The target was a periplasmic heavy metal sensor from Acidipila sp. EB88, or possibly one domain of that protein.

Target sequence: MSPDRELEHLTKALNLSSDQQAQIKPILQDRQTQMMQIHEDTSTARPDKMAKMKSLDEASNSKLEAVLTADQKPKYEKMIADRKARMQEMRESHQNGGDAQPQ

The binder was a nanobody of 125 residues. Both chains are numbered sequentially, without an antibody numbering scheme.

Starting sequence: QVQLQESGGGLVQPGGSLRLSCAASGFTFSNFRMGWFRQAPGKEREFVAASSAGGGSTNYADSVKGRFTISTDNAKNTVYLQMNSLNSGDTAVYYCAASVYPILEEPRPEDFNYWGQGTQVTVSS

Folding the sequences together gives this model.
């Protein structure tokens, strides 16, 4: 999801103020920039890349929570937990390595 | 350094089939969401199909459902688009795209970070 689409989604779900939106937008943009840099780094082994991606997500979530109110934080944490659970469910229900090439 | 290269486009008769391929290089993870978009002359680039990393879920534009199939081969860093029952409305330049994040909603061009140069598909009688 692009930073602008994600900000729109968060604004609706958390009822973000204009000031909160202005503070969160650069956090989402920086996360995308750093994620692209991790993917483009051909010198880093896959396990280390996965660790960097996880650390980046955790750091970005912490910055975002610092902008949120006490009432908004639990909603955001639930959104993250739901996303993580859905991604895990997709892995467990995944067919062997995805669809084979068309025959 | 990520590069996407489409191939398999060409001229085909109505009702015919084509298979497009998109080879990725500089791509070291299967976490990319891969997608196909198309652009007809004078129109905006429109979504065709997308697959999650590893091929666990797929999305299709309504205009191609049941006719097109997206698939991936993560070992070859390649995504495919099997196009069946082609008609003149399918004439376009087809673009391969990749996103560094999972896209859990309807994919838009702005959600994709990397793009190929495109391959022409022409459906003519």

The site was largely helical. It included the target's Met35, Met36 and His39, polar and charged neighbors such as Gln32, Glu40 and Lys49, and the N-terminal region around Arg5. The nanobody met it mainly through its CDR1 and CDR3 loops. Each mutant was made from the best design so far, called the template. All structures and binding effects are model predictions, and experiments might show otherwise.

## Mutant 1: Ser30→Ile

The binder's Ser30, in CDR1, only grazed target Arg46. Against the template, Ser30→Ile likely won on binding, and the mutant became the new template.

Ile30 packed against target Arg46, Lys49, Met50 and Met53, and its backbone hydrogen-bonded to His39. Binder Phe27 and Thr28 gained packing with His39 and Lys49, respectively. The larger, nonpolar side chain probably suited the methionines and the hydrocarbon stems of the basic residues.

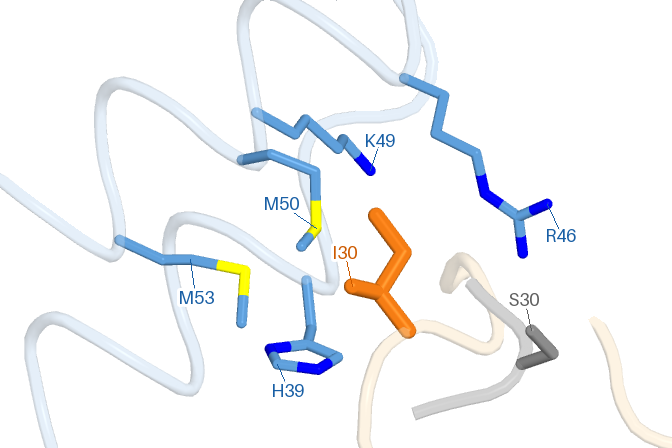
Ser30→Ile beside target His39, Arg46, Lys49, Met50 and Met53, with the old side chain gray, the new one orange and target residues blue. Each close-up shows one of several predicted models, with close polar atoms joined by dashes; a bond that most other predictions lack is treated as absent in the text.

## Mutant 2: Asp111→Ser

Asp111, in CDR3, formed a salt bridge with target Arg5, packed against Met1 and Arg5, and hydrogen-bonded to the Ser2 backbone. The predicted consequence of Asp111→Ser for complex formation was a large loss.

The mutant could not be placed reliably on the target. Serine is shorter and uncharged, so the loss of the charge pair with Arg5 was a likely cause. Asp111 was retained.

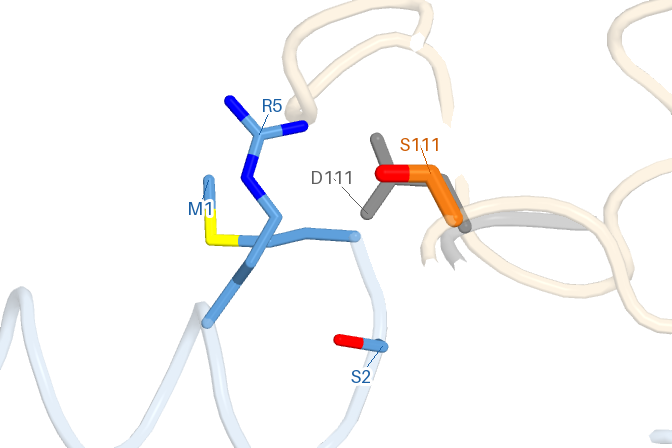
Asp111→Ser laid onto the template's pose, with target Met1, Ser2 and Arg5.

## Mutant 3: Asn31→Asp

Asn31, in CDR1, lay in marginal contact with target Met50, Met53 and Arg91. Predicted affinity was compromised by Asn31→Asp, and the template stood.

Asp31 did form a salt bridge with target Arg46 and packed against His39. However, binder Phe27 lost its packing with His39, and Thr28 lost a backbone hydrogen bond to His39 and its packing with Lys49. The new charge pair apparently cost the loop more than it supplied.

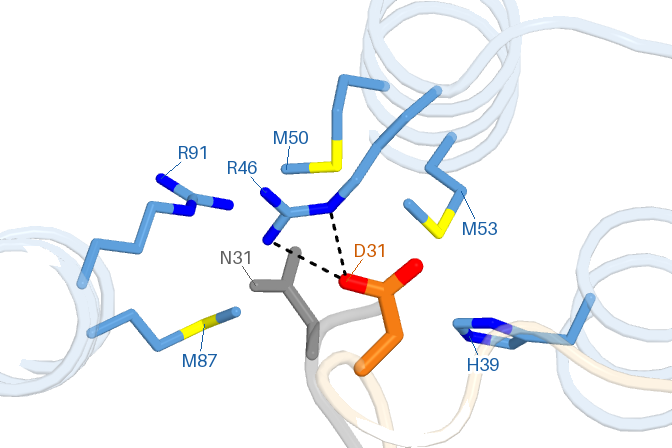
Asn31→Asp among target His39, Arg46, Met50, Met53, Met87 and Arg91.

## Mutant 4: Val100→Phe and Asn113→Met

In CDR3, Val100 rested on target Met35, Met36 and His39, while Asn113 hydrogen-bonded to Gln32 and touched Met36. Val100→Phe with Asn113→Met was predicted to bind better than the template, and both substitutions were carried forward.

Phe100 kept valine's partners, and Met113 packed against Gln32 and Met36. The pose shifted: binder Asn31 gained a hydrogen bond to Arg46 and Tyr101 reached Met1 and Ser2, while Phe27 and Thr28 lost contacts. More nonpolar surface against the target's methionines was a plausible explanation, although this mutant could not apportion the credit.

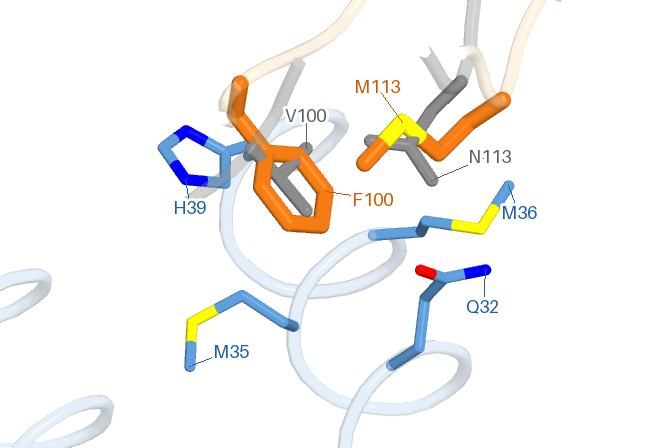
Val100→Phe and Asn113→Met with target Gln32, Met35, Met36 and His39.

## Mutant 5: Phe100→Asp and Glu106→Ala

Phe100 covered target Met35, Met36 and His39, and Glu106 hydrogen-bonded through its backbone to Arg5. Phe100→Asp with Glu106→Ala brought a large loss in modelled complex formation and was discarded.

No dependable pose emerged. A carboxylate against methionines was the more obvious suspect, since alanine can still make backbone hydrogen bonds, but the effects were not separated.

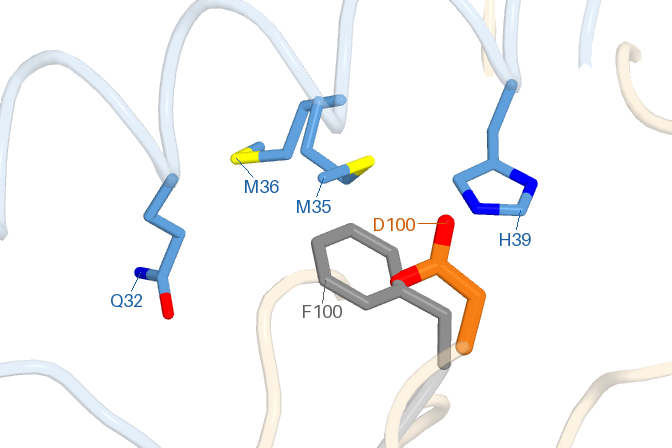
Phe100→Asp laid onto the template's pose, with target Gln32, Met35, Met36 and His39.

## Mutant 6: Gly26→Ser and Thr28→Val

In CDR1, Gly26 just brushed target Glu40, and Thr28 now had no persistent partner. With Gly26→Ser and Thr28→Val, expected affinity was compromised, so neither was kept.

The pose shifted, and neither new residue settled against the target. Replacing a flexible glycine may have altered the loop, but the contacts offered no explanation.

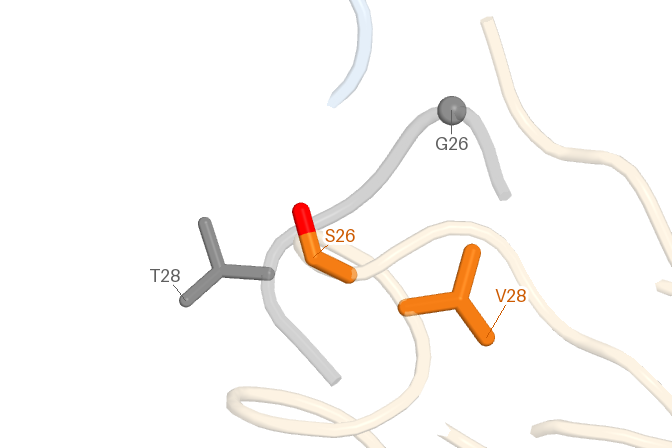
Gly26→Ser and Thr28→Val, with the template laid onto the mutant's pose and no target residue near enough to draw.

## Mutant 7: Thr28→His

Thr28, which held no steady contact, was next replaced alone. Against the template, Thr28→His likely tied on binding and was not adopted.

His28 also found no lasting partner, consistent with a position that lay clear of the target in this pose.

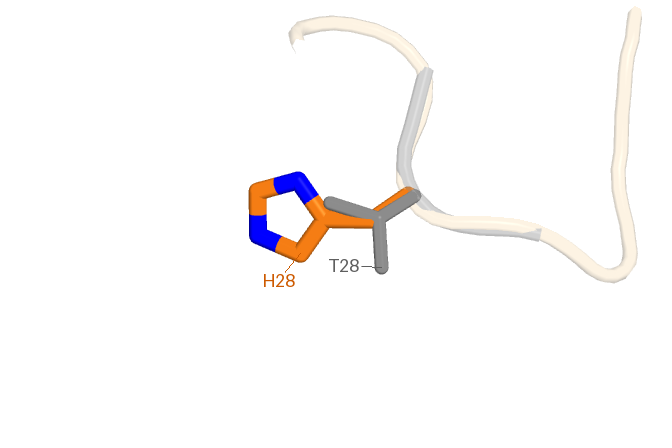
Thr28→His, with the template laid onto the mutant's pose and no target residue within drawing range.

## Mutant 8: Phe32→Gln

The binder's Phe32, in CDR1, packed against target His39. The computed consequence of Phe32→Gln was a loss in complex formation, and the template was kept.

Gln32 of the binder made no stable contact, and the pose moved. Binder Ile30, Gly56 and Phe100 gained contacts, but Asn31 lost its hydrogen bond to Arg46, and Tyr101 and Leu104 lost packing. A flexible amide was probably a poor substitute for a flat ring against histidine.

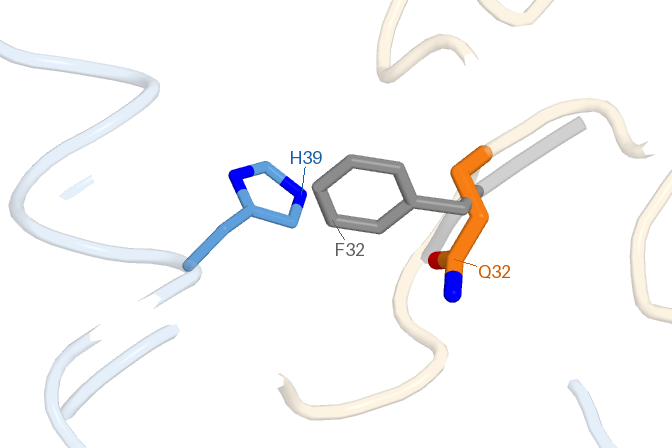
Phe32→Gln beside target His39, with the template laid onto the mutant's pose.

## Mutant 9: Arg108→Lys and Glu110→Asp

In CDR3, Arg108 formed a salt bridge with target Glu8 and packed against the like-charged Arg5. Glu110 touched Asp4 and lay near Glu8, both also acidic. Arg108→Lys with Glu110→Asp left predicted affinity essentially unaltered, and the template stood.

Lys108 stayed against Arg5 without the salt bridge, Asp110 remained near Asp4, and binder Met113 lost its packing with Gln32. Either the bridge contributed little, or reduced repulsion between position 110 and Glu8 offset its loss.

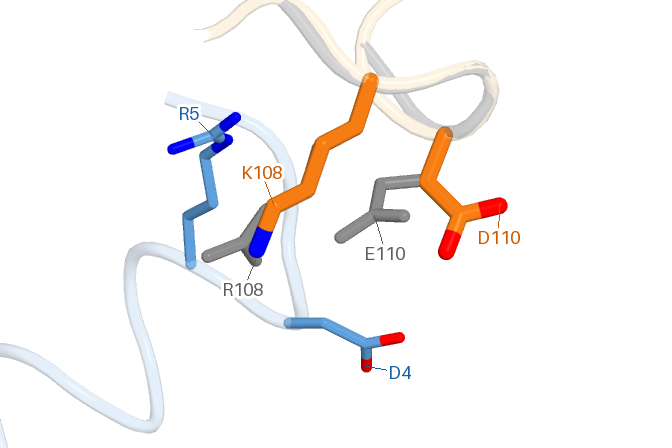
Arg108→Lys and Glu110→Asp near target Asp4 and Arg5, with the template laid onto the mutant's pose.

## Mutant 10: Met113→Asn

Met113 packed against target Gln32 and Met36, and Met113→Asn restored the starting residue. This mutant was predicted to lose heavily to the template and was set aside.

Its position on the target was uncertain. Asparagine had been tolerated alongside Val100, so the arrangement with Phe100 seemed to depend on methionine's longer, nonpolar side chain. Phe100 alone could not account for the gain in mutant 4.

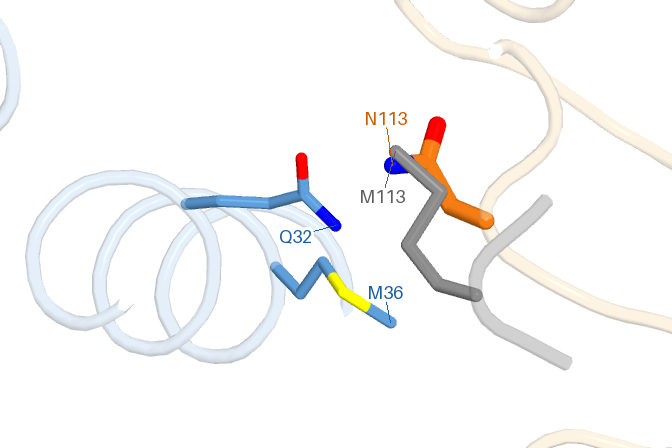
Met113→Asn with target Gln32 and Met36.

## Mutant 11: Phe32→Tyr

Phe32→Tyr added a hydroxyl to the binder ring that lay against target His39. The modelled effect on complex formation was a loss, and phenylalanine was retained.

Tyr32 still packed against His39, so the contacts did not explain the result. The hydroxyl may have been crowded or lacked a partner.

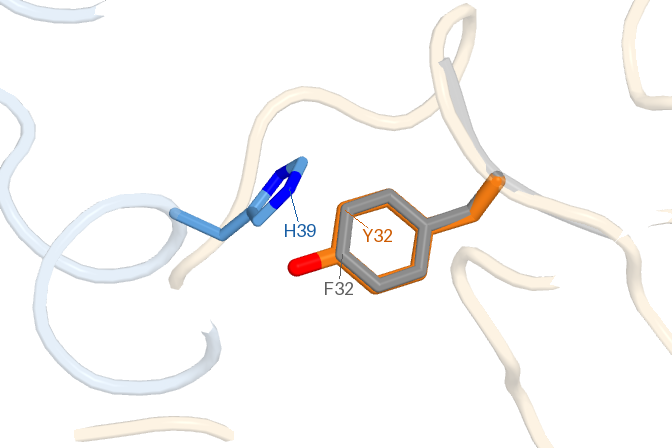
Phe32→Tyr beside target His39, with the template laid onto the mutant's pose.

## Mutant 12: Tyr101→Gly and Met113→Asn

Tyr101, in CDR3, packed against target Met1, Ser2 and Gln32 and hydrogen-bonded to Gln32 and the Met1 backbone. Met113 touched Gln32 and Met36. Tyr101→Gly with Met113→Asn severely compromised predicted affinity, and both were dropped.

No reliable complex was obtained. Glycine removed a well-connected ring, but Met113→Asn alone had already caused a large loss, so the contribution of Tyr101 remained unknown.

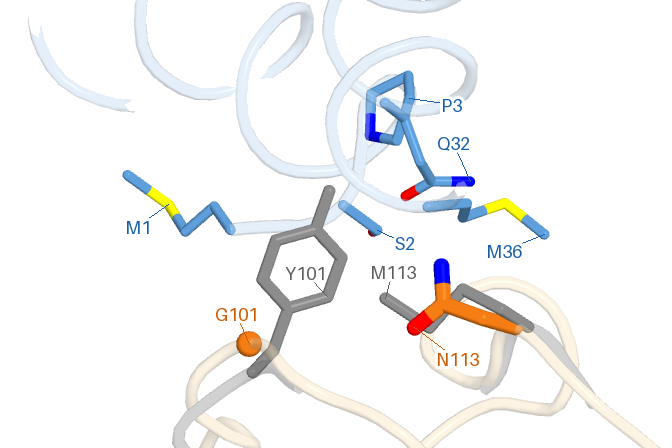
Tyr101→Gly and Met113→Asn laid onto the template's pose, with target Met1, Ser2, Pro3, Gln32 and Met36.

## Mutant 13: Phe100→Trp

Phe100→Trp enlarged the ring that rested on target Met35, Met36 and His39. Against the template, it likely lost on binding by a wide margin, and Phe100 stayed.

The mutant had no well-defined pose. A patch that had accommodated valine and phenylalanine was probably too confined for tryptophan's fused rings.

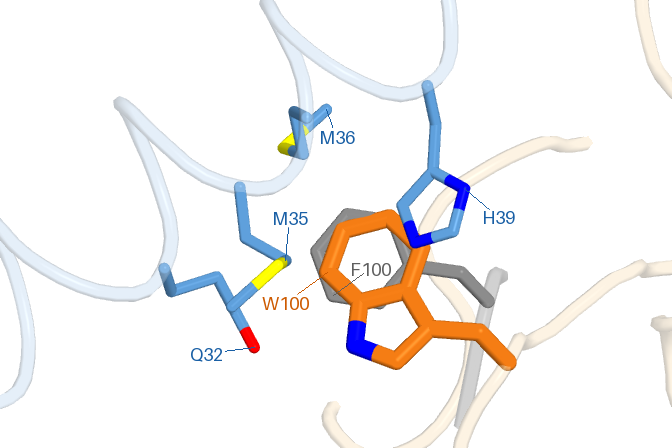
Phe100→Trp with target Gln32, Met35, Met36 and His39.

## Mutant 14: Phe100→Val and Arg108→Glu

Phe100 lay on target Met35, Met36 and His39, and Arg108 touched Arg5 and paired with Glu8. The predicted consequence of Phe100→Val with Arg108→Glu was a large loss, leaving the template unchanged.

The binding mode could not be established. Valine offered less packing surface, and glutamate may have been repelled by Glu8 despite the nearby Arg5. Either could have been responsible.

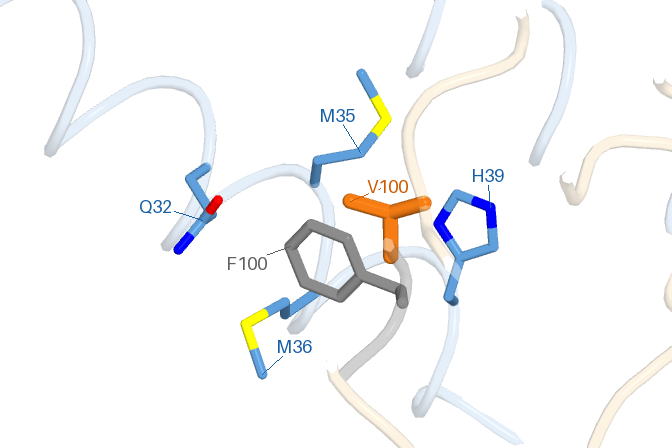
Phe100→Val with target Gln32, Met35, Met36 and His39.

## Mutant 15: Glu110→Tyr and Met113→Leu

Glu110 sat near target Asp4 and Glu8, while Met113 packed against Gln32 and Met36. Computed affinity was greatly compromised by Glu110→Tyr with Met113→Leu, and neither was retained.

The mutant found no convincing pose. Tyrosine may have been too bulky, or branched leucine may have fitted less well than flexible methionine. The pair did not distinguish these possibilities.

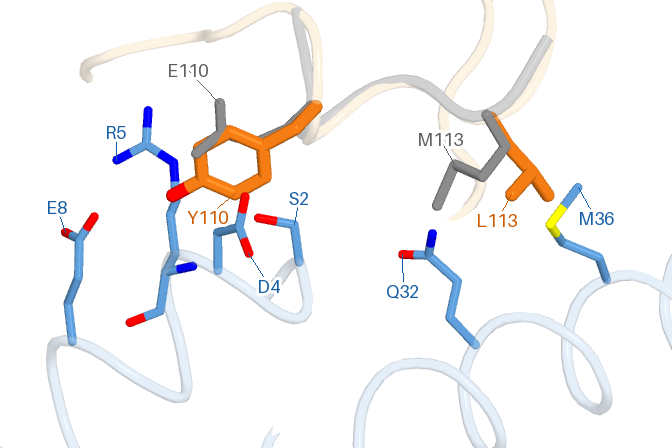
Glu110→Tyr and Met113→Leu laid onto the template's pose, with target Ser2, Asp4, Arg5, Glu8, Gln32 and Met36.

## Mutant 16: Thr28→His and Asn31→Asp

Thr28 still lacked a steady partner, and Asn31 hydrogen-bonded to target Arg46. Thr28→His with Asn31→Asp was predicted to outdo the template and replaced it.

His28 packed against target Arg46 and Lys49, and Asp31 formed a salt bridge with Arg46. Histidine alone had made no difference, and aspartate alone had been unfavorable in an earlier template. The substitutions may have cooperated. Alternatively, aspartate may now have cost less, because the CDR1 contacts it had disrupted were already gone.

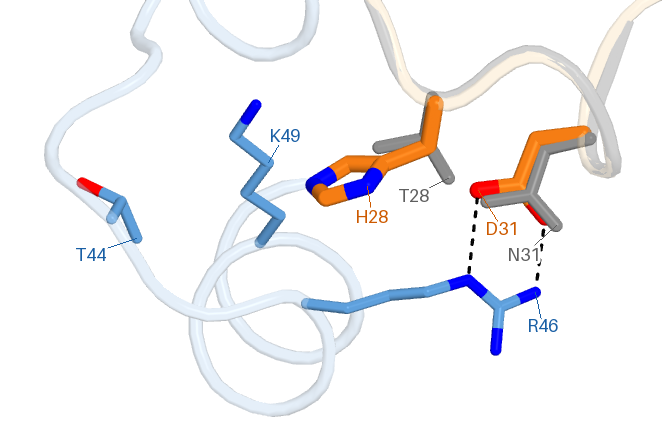
Thr28→His and Asn31→Asp near target Thr44, Arg46 and Lys49, with the previous template laid onto the mutant's pose.

## Mutant 17: Phe32→Asn and Met113→Asn

In the new template, Phe32 packed against target His39 and Met113 against Met36. Phe32→Asn with Met113→Asn produced a large predicted loss in complex formation and was rejected.

No trustworthy pose remained. Both nonpolar side chains had given way to short amides, and earlier mutants suggested that either substitution could have contributed.

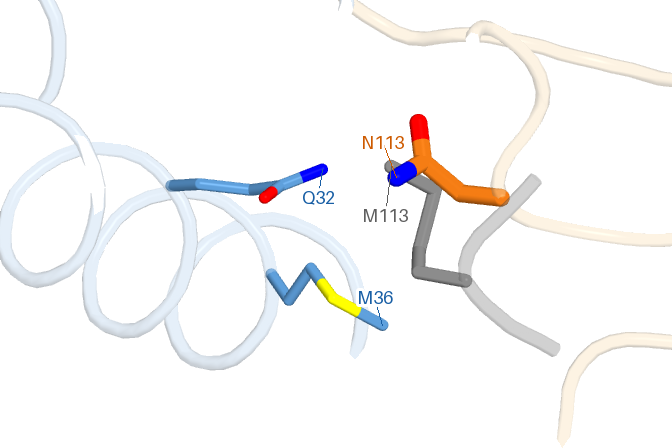
Met113→Asn beside target Gln32 and Met36.

## What the target favored

The best design was mutant 16, which carried Thr28→His, Ser30→Ile, Asn31→Asp, Val100→Phe and Asn113→Met. It was predicted to bind far better than the starting nanobody, although confidence in its interface was only moderate.

Final sequence: QVQLQESGGGLVQPGGSLRLSCAASGFHFIDFRMGWFRQAPGKEREFVAASSAGGGSTNYADSVKGRFTISTDNAKNTVYLQMNSLNSGDTAVYYCAASFYPILEEPRPEDFMYWGQGTQVTVSS

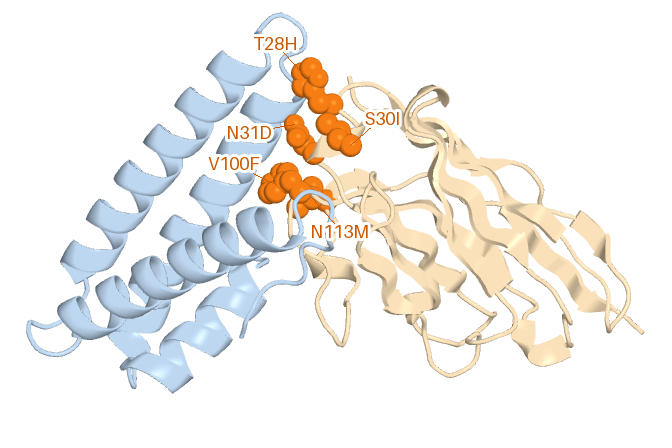
The final complex, with the target pale blue, the binder pale orange and the side chains that differ from the start as orange spheres.

The predictions favored nonpolar side chains of the right size on the target's Met35, Met36 and His39: phenylalanine at binder positions 32 and 100, and methionine at 113. Around this core, they favored acidic partners for target arginines, with Asp111 at Arg5 and, in the company of His28, Asp31 at Arg46. Ile30 helped when introduced, although it held no steady contact in the final pose. Binder Tyr101, against Gln32 and the N-terminus, and Tyr114, against Met36 and Glu40, also carried the interface, but neither was tested alone.

The predictions argued against removing the charge at binder position 111, tryptophan at 100, glutamine or tyrosine at 32, and asparagine at 113 alongside Phe100. Positions 108 and 110 tolerated substitutions that preserved their charges. A new salt bridge was not sufficient in itself, and appeared to help only when the surrounding loop kept its contacts.